Researcher: The target is a myotubularin phosphatase domain-containing protein from Amniota: MKTTEWRLSYVNKEFSVCSSYPPVVIVPESVSDDELRRVATFRQGGRFPVLSYYHTKNKMVIMRSSQPLTGTNGRRCREDEKLINATLRHGFRGYIIDTRSLNVAQQARAKGGGFEQEVHYPMWRRIHKCIERPVWTSWLPTATIHIIVKL

The starting nanobody, numbered sequentially, is: QVQLVESGGGLVQAGGSLRLSCAASGRTDHIFAMGWFRQAQGKEREFVATIFNIGGLTYYTNSVKGRFTISRDDATNTVYLQMNSLKPEDTAIYYCAAAQNISGLLFGSPSGYGYWGQGTQVTVSS

Predicted structure:
Amino acid sequence: MKTTEWRLSYVNKEFSVCSSYPPVVIVPESVSDDELRRVATFRQGGRFPVLSYYHTKNKMVIMRSSQPLTGTNGRRCREDEKLINATLRHGFRGYIIDTRSLNVAQQARAKGGGFEQEVHYPMWRRIHKCIERPVWTSWLPTATIHIIVKL
Amino acid sequence: QVQLVESGGGLVQAGGSLRLSCAASGRTDHIFAMGWFRQAQGKEREFVATIFNIGGLTYYTNSVKGRFTISRDDATNTVYLQMNSLKPEDTAIYYCAAAQNISGLLFGSPSGYGYWGQGTQVTVSS
Repeated sequence: MKTTEWRLSYVNKEFSVCSSYPPVVIVPESVSDDELRRVATFRQGGRFPVLSYYHTKNKMVIMRSSQPLTGTNGRRCREDEKLINATLRHGFRGYIIDTRSLNVAQQARAKGGGFEQEVHYPMWRRIHKCIERPVWTSWLPTATIHIIVKL
Repeated sequence: QVQLVESGGGLVQAGGSLRLSCAASGRTDHIFAMGWFRQAQGKEREFVATIFNIGGLTYYTNSVKGRFTISRDDATNTVYLQMNSLKPEDTAIYYCAAAQNISGLLFGSPSGYGYWGQGTQVTVSS
């Protein structure tokens, strides 16, 4: 079974795409920098999904991003779906963990935000946890965590 | 819980080569990245190269690209820095470092590297 191929991306050099991200990030190889820029317009604050954690033995992957800007009209971004799906491999289960309660996440749609809709991300299971924010995420008003675990 | 031991430093003439080794022991299954930093006398510690545990990805500071190669032997948990075409300005103490996760890691910065070796001296004579 092939694993996801990864690459360094310099799309955020000089902090040009997301001021809170490092200048170099790790993303799936199959997603171009132009596609990352499009995803950044769909994610609050330009915080497109990037690799946050990788466990060498069990191959668990954690990606981190901000909320998608779906709004009340349910806007979608094909590049965002491609990016998130590129992290998921056959034989693995993908979880999207939203640190907001479902109620808070639904209310965000009225303000232009939102959450990943199941119809657009059908291979992913969403979990809403009202988690007290850790210190390392204190600068991000919302955080979405993408966890890939082996079944 | 991770111990890093460097070796391979020494004295070499300009244009020469050295290979540094960094053996990691302990709880190495949580290491996300291993890298090399260097500190010349009177200067701040600076980034040299990193190798990631995902995809074999490598990242170099501009001044060493094309001259230095970082590599990893997964069987021995050892990271190498092959240094070719050495210049006097490469003279420094070279430190091996390891990071457990990416969320605090700023590429090109010692921040986020939680484990460090003792250092090995590299001296390049003109």

Modeller: All structures and binding outcomes here are computed predictions, not measurements.

Researcher: What does L105R do? That CDR3 leucine only grazes target P22.

Modeller: It is predicted to improve binding and becomes the current lead. R105 has no lasting contact, but the pose shifts: binder I102 gains target Y53 and binder F107 gains target L8, while some CDR1 and CDR2 packing disappears. The benefit may be indirect.

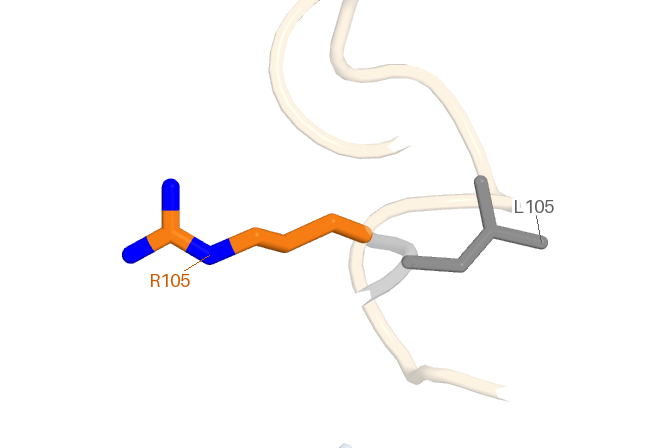
L105R, with the old binder overlaid on the new pose, the old side chain gray and the new orange; target residues, otherwise blue, are too distant to appear. The close-ups each come from a single predicted structure, whose polar contacts are dashed; the text counts only contacts that most of the models share.

Researcher: And I102R, where the isoleucine rests against target strand residues L51, S52 and Y53?

Modeller: That is a predicted loss. In a shifted pose, R102 contacts target S52 and hydrogen-bonds to its backbone, but no longer packs against L51 or Y53. A long, charged side chain probably suits this largely nonpolar patch poorly.

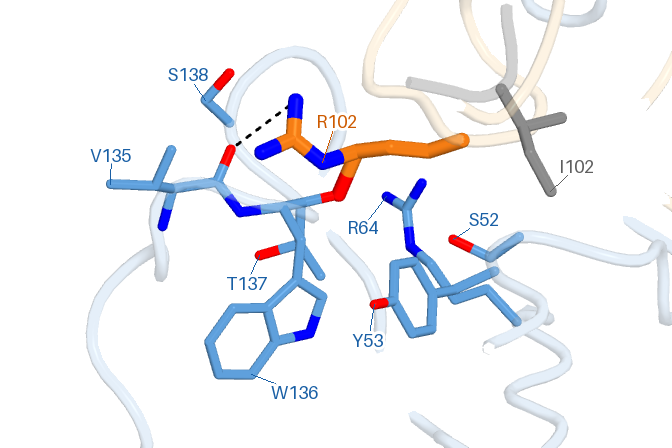
I102R among target residues including S52, Y53 and R64.

Researcher: What about H30N in CDR1? The histidine just brushes target H55.

Modeller: Predicted binding is about the same, so H30 stays. N30 finds no steady partner, and there was probably little to lose.

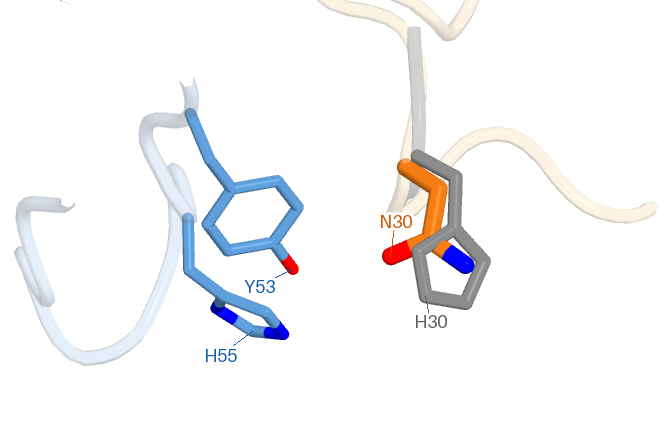
H30N with target Y53 and H55.

Researcher: H30M+L57A changes that histidine along with a CDR2 leucine lying across target W6, R7 and L8.

Modeller: The calculation disfavors the pair. M30 only skims target T56, and A57 hardly reaches target L8. Losing the leucine's nonpolar bulk is the likelier cause, though the swaps are not separated.

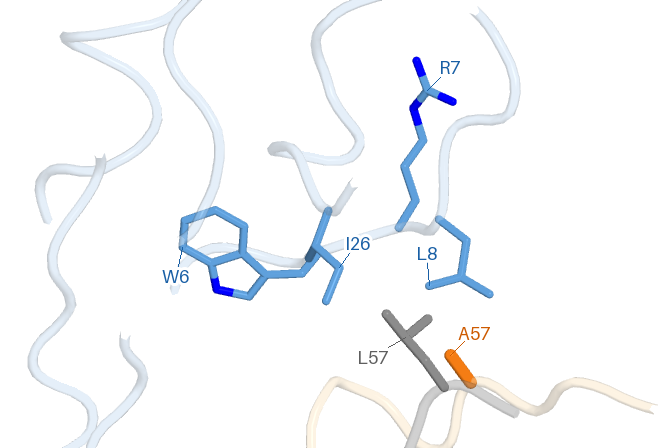
L57A with target W6, R7, L8 and I26.

Researcher: How does G55I+Y59G+F107L fare? Binder G55 grazes target T3, Y59 covers target L8 and Y10, and F107 meets target L8 and V24.

Modeller: It is far less likely to bind, by the model. No reliable pose emerges, so new contacts cannot be read. Removing two aromatic rings around target L8 could be responsible.

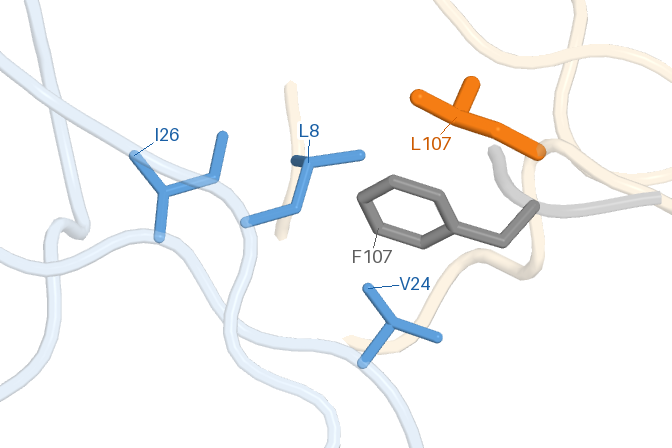
F107L overlaid on the earlier design's pose, with target L8, V24 and I26.

Researcher: And G55T+Y59S, at the same CDR2 positions facing target T3, L8 and Y10?

Modeller: A large predicted loss, again without a dependable pose, although binder F107 is intact. The tyrosine's packing may matter, or the loop may need glycine's flexibility at 55.

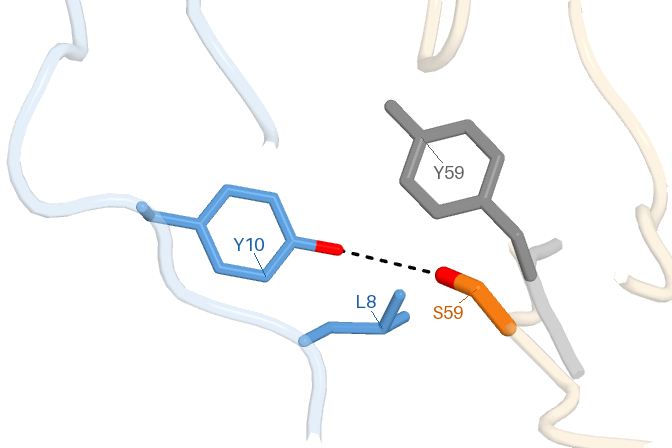
Y59S with target L8 and Y10.

Researcher: Take N53A+I102F+L106P. Binder N53 hydrogen-bonds to target T56, I102 lies against target L51, S52 and Y53, and L106 has no steady partner.

Modeller: Together they are predicted to boost binding, and all three join the current lead. The pose shifts, with A53 against target Y54 and P106 against target P22. F102 contacts target P22, V25, S52 and W139, its backbone hydrogen-bonding to the last two. Binder D29 gains bonds to target H55 and T56, while binder F32 and F107 lose some packing. The ring may fill a nonpolar hollow and proline may stiffen CDR3, but no single swap can take the credit.

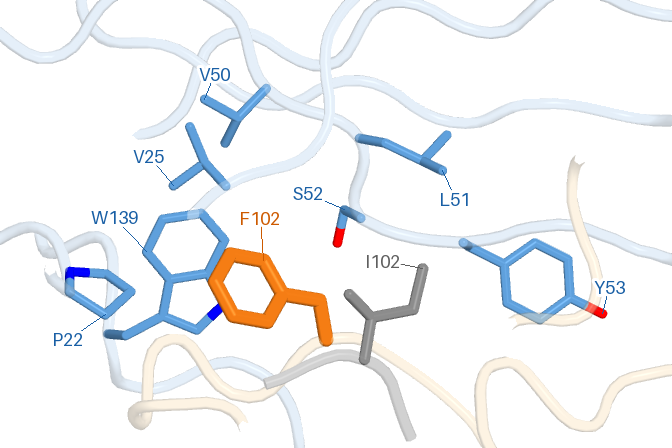
I102F among target residues including P22, V25, S52 and W139.

Researcher: What of D29G+L57F+T58I? Binder D29 engages target H55, T56 and K57, L57 now meets target W6, R7 and I26, and T58 brushes target L8.

Modeller: The calculation strongly disfavors it and gives no trustworthy pose. Lost aspartate contacts or crowding in CDR2 are both plausible causes.

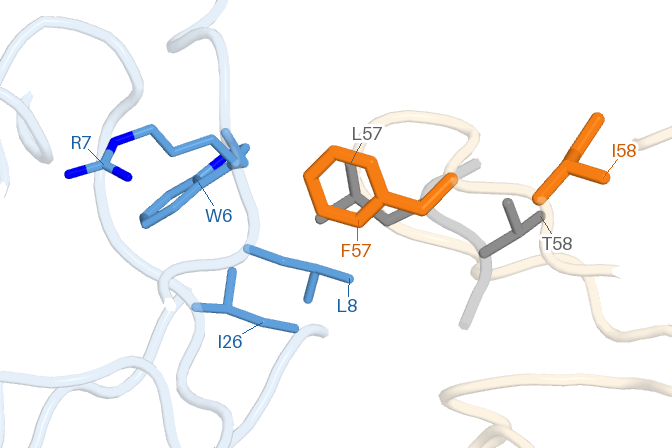
L57F+T58I with target W6, R7, L8 and I26.

Researcher: And G104D, at a CDR3 glycine lightly touching target P22 and W139?

Modeller: It is predicted to diminish binding. D104 forms a salt bridge with target R64, but binder F102 loses target P22 and V25. The charge pair apparently fails to repay the lost packing.

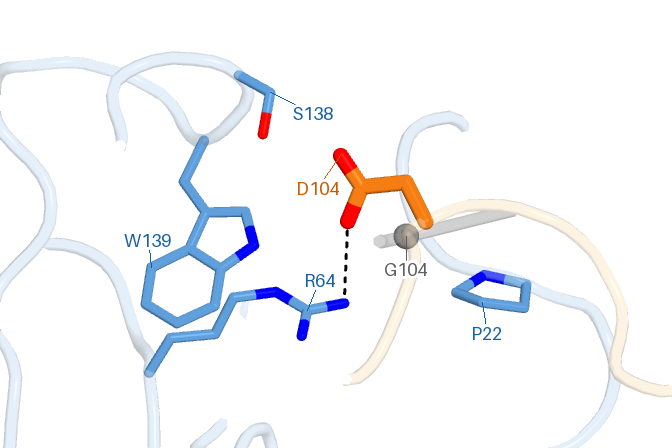
G104D with target P22, R64, S138 and W139.

Researcher: What happens with Q100L+G112Q in CDR3? Q100 skims target Y53, and G112 makes no lasting contact.

Modeller: A predicted gain, so both enter the current lead. L100 still only skims Y53, and Q112 has no steady partner. Elsewhere, binder F32 gains target I26, binder F52 gains target L8, and binder F102 adds a backbone hydrogen bond to target S52, while binder F107 loses target V25. The swaps may act by reshaping the loop.

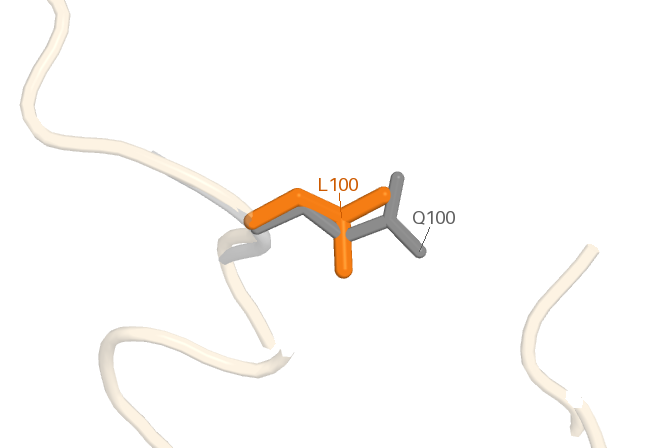
Q100L, with no target residue near enough to draw.

Researcher: How about S103R? The serine's backbone hydrogen-bonds to target S138 and W139.

Modeller: The prediction hardly moves, and S103 stays. R103 only grazes W139, and two of the contacts just gained disappear. Binder P106 picks up target P23, perhaps compensating.

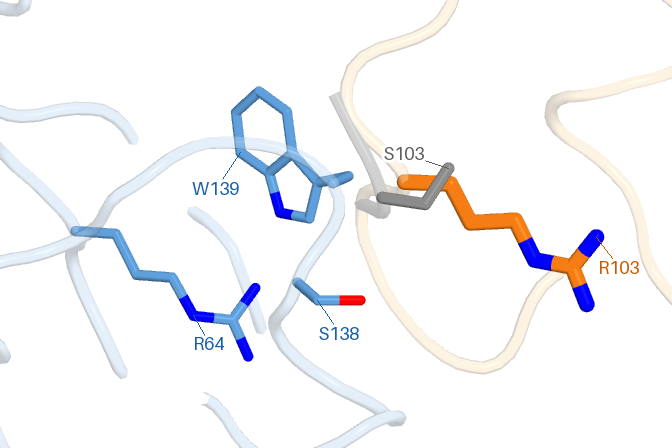
S103R with target R64, S138 and W139.

Researcher: And H30Y+L57M? Binder H30 now sits against target Y53 and H55, hydrogen-bonding to Y53, while L57 spans target W6, R7, L8 and I26.

Modeller: This trial is predicted to impair binding severely. M57 keeps the same partners. Y30 leaves Y53, packing against target H55 and K57 with a backbone bond to T56, and binder S103 loses its bond to target W139. These modest changes do not explain so large a drop.

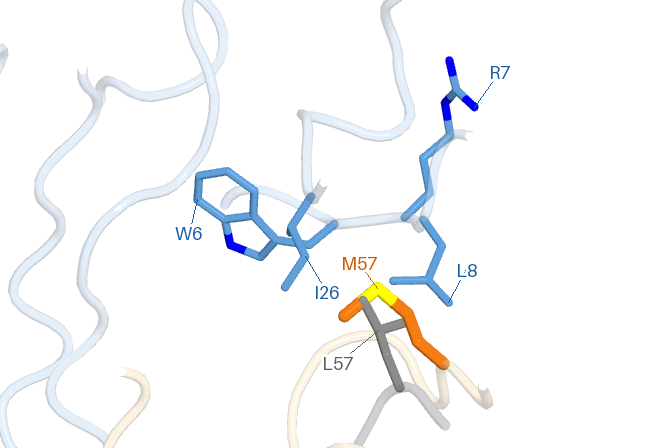
L57M with target W6, R7, L8 and I26.

Researcher: H30S+F102H changes that same histidine, plus the ring against target P22, V25, V50 and S52.

Modeller: Predicted binding holds roughly level, so the current lead stands. S30 keeps the hydrogen bond to target Y53. H102 keeps the backbone pairing with target S52 and packs against S52 and W139. Preserving those bonds and a flat ring may be enough.

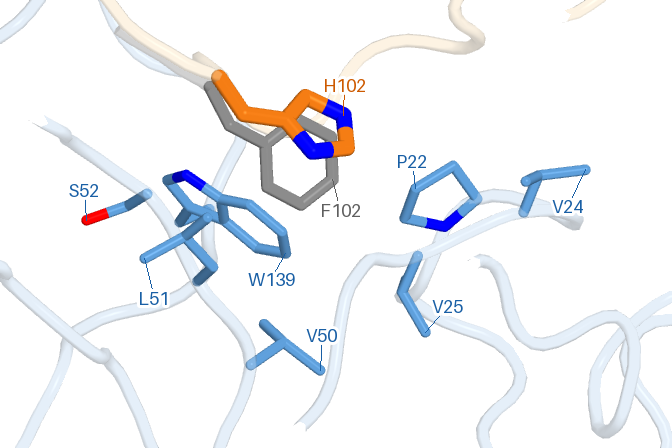
F102H among target residues including P22, V25, S52 and W139.

Researcher: What about D29F+L57T+S103W? Binder D29 holds target H55 through K57, L57 covers the patch around target W6, and S103 bonds to target S138 and W139.

Modeller: By the model, binding becomes much less likely, with no credible pose. Three contact regions change at once, so the cause is unclear.

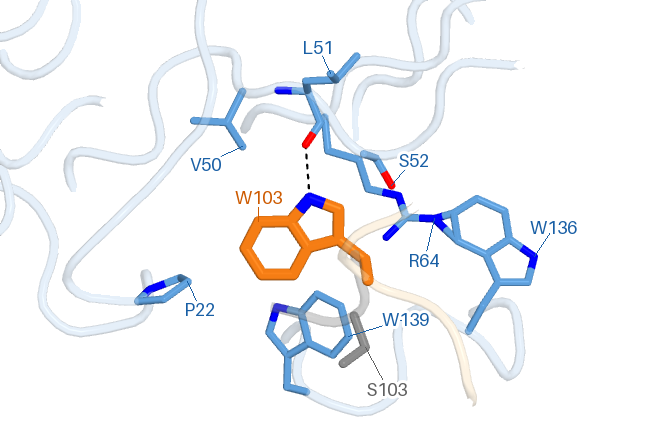
S103W among target residues including R64, W136 and W139.

Researcher: And F32W+L57A+T58L? F32 in CDR1 meets target I26, L51, S52 and Y53, L57 covers that W6 patch, and T58 grazes target L8.

Modeller: That is a steep predicted loss, leaving the pose uncertain. Tryptophan may crowd its site while alanine leaves a gap.

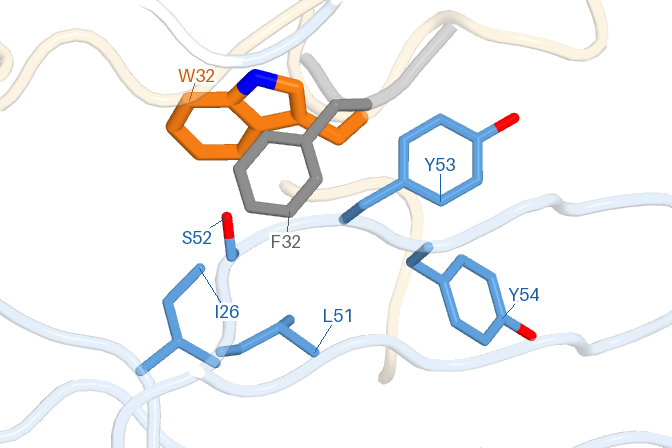
F32W with target I26, L51, S52, Y53 and Y54.

Researcher: Which design is best overall?

Modeller: The one carrying L105R+N53A+I102F+L106P+Q100L+G112Q, with a confidently modelled interface and far better predicted binding than the start: QVQLVESGGGLVQAGGSLRLSCAASGRTDHIFAMGWFRQAQGKEREFVATIFAIGGLTYYTNSVKGRFTISRDDATNTVYLQMNSLKPEDTAIYYCAAALNFSGRPFGSPSQYGYWGQGTQVTVSS

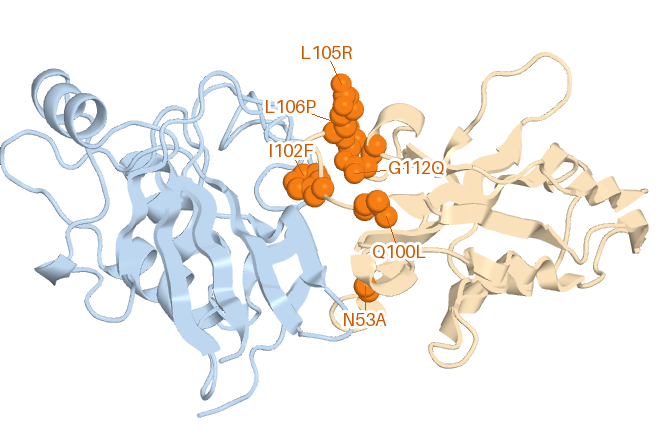
The final complex, target pale blue and binder pale orange, with side chains that differ from the start as orange spheres.

Researcher: What does this target want from a binder?

Modeller: The predictions favor nonpolar coverage of its strands and neighbouring loops. Binder F32, F52, Y59 and F107 supply aromatic rings around target L8, V24, I26 and L51, while aliphatic binder I54 and L57 cover target W6. At binder 102, they favor a ring with its backbone paired to target S52, in the company of compact A53 and P106. Hydrogen bonds from binder D29, H30 and the S103 backbone complete the interface, and positions with little contact, such as 105, can help too.

They disfavor arginine at 102 and aspartate at 104, even with its salt bridge. Every variant altering binder L57, or G55 and Y59 together, is also a predicted loss, so those residues are best kept, although none is changed alone.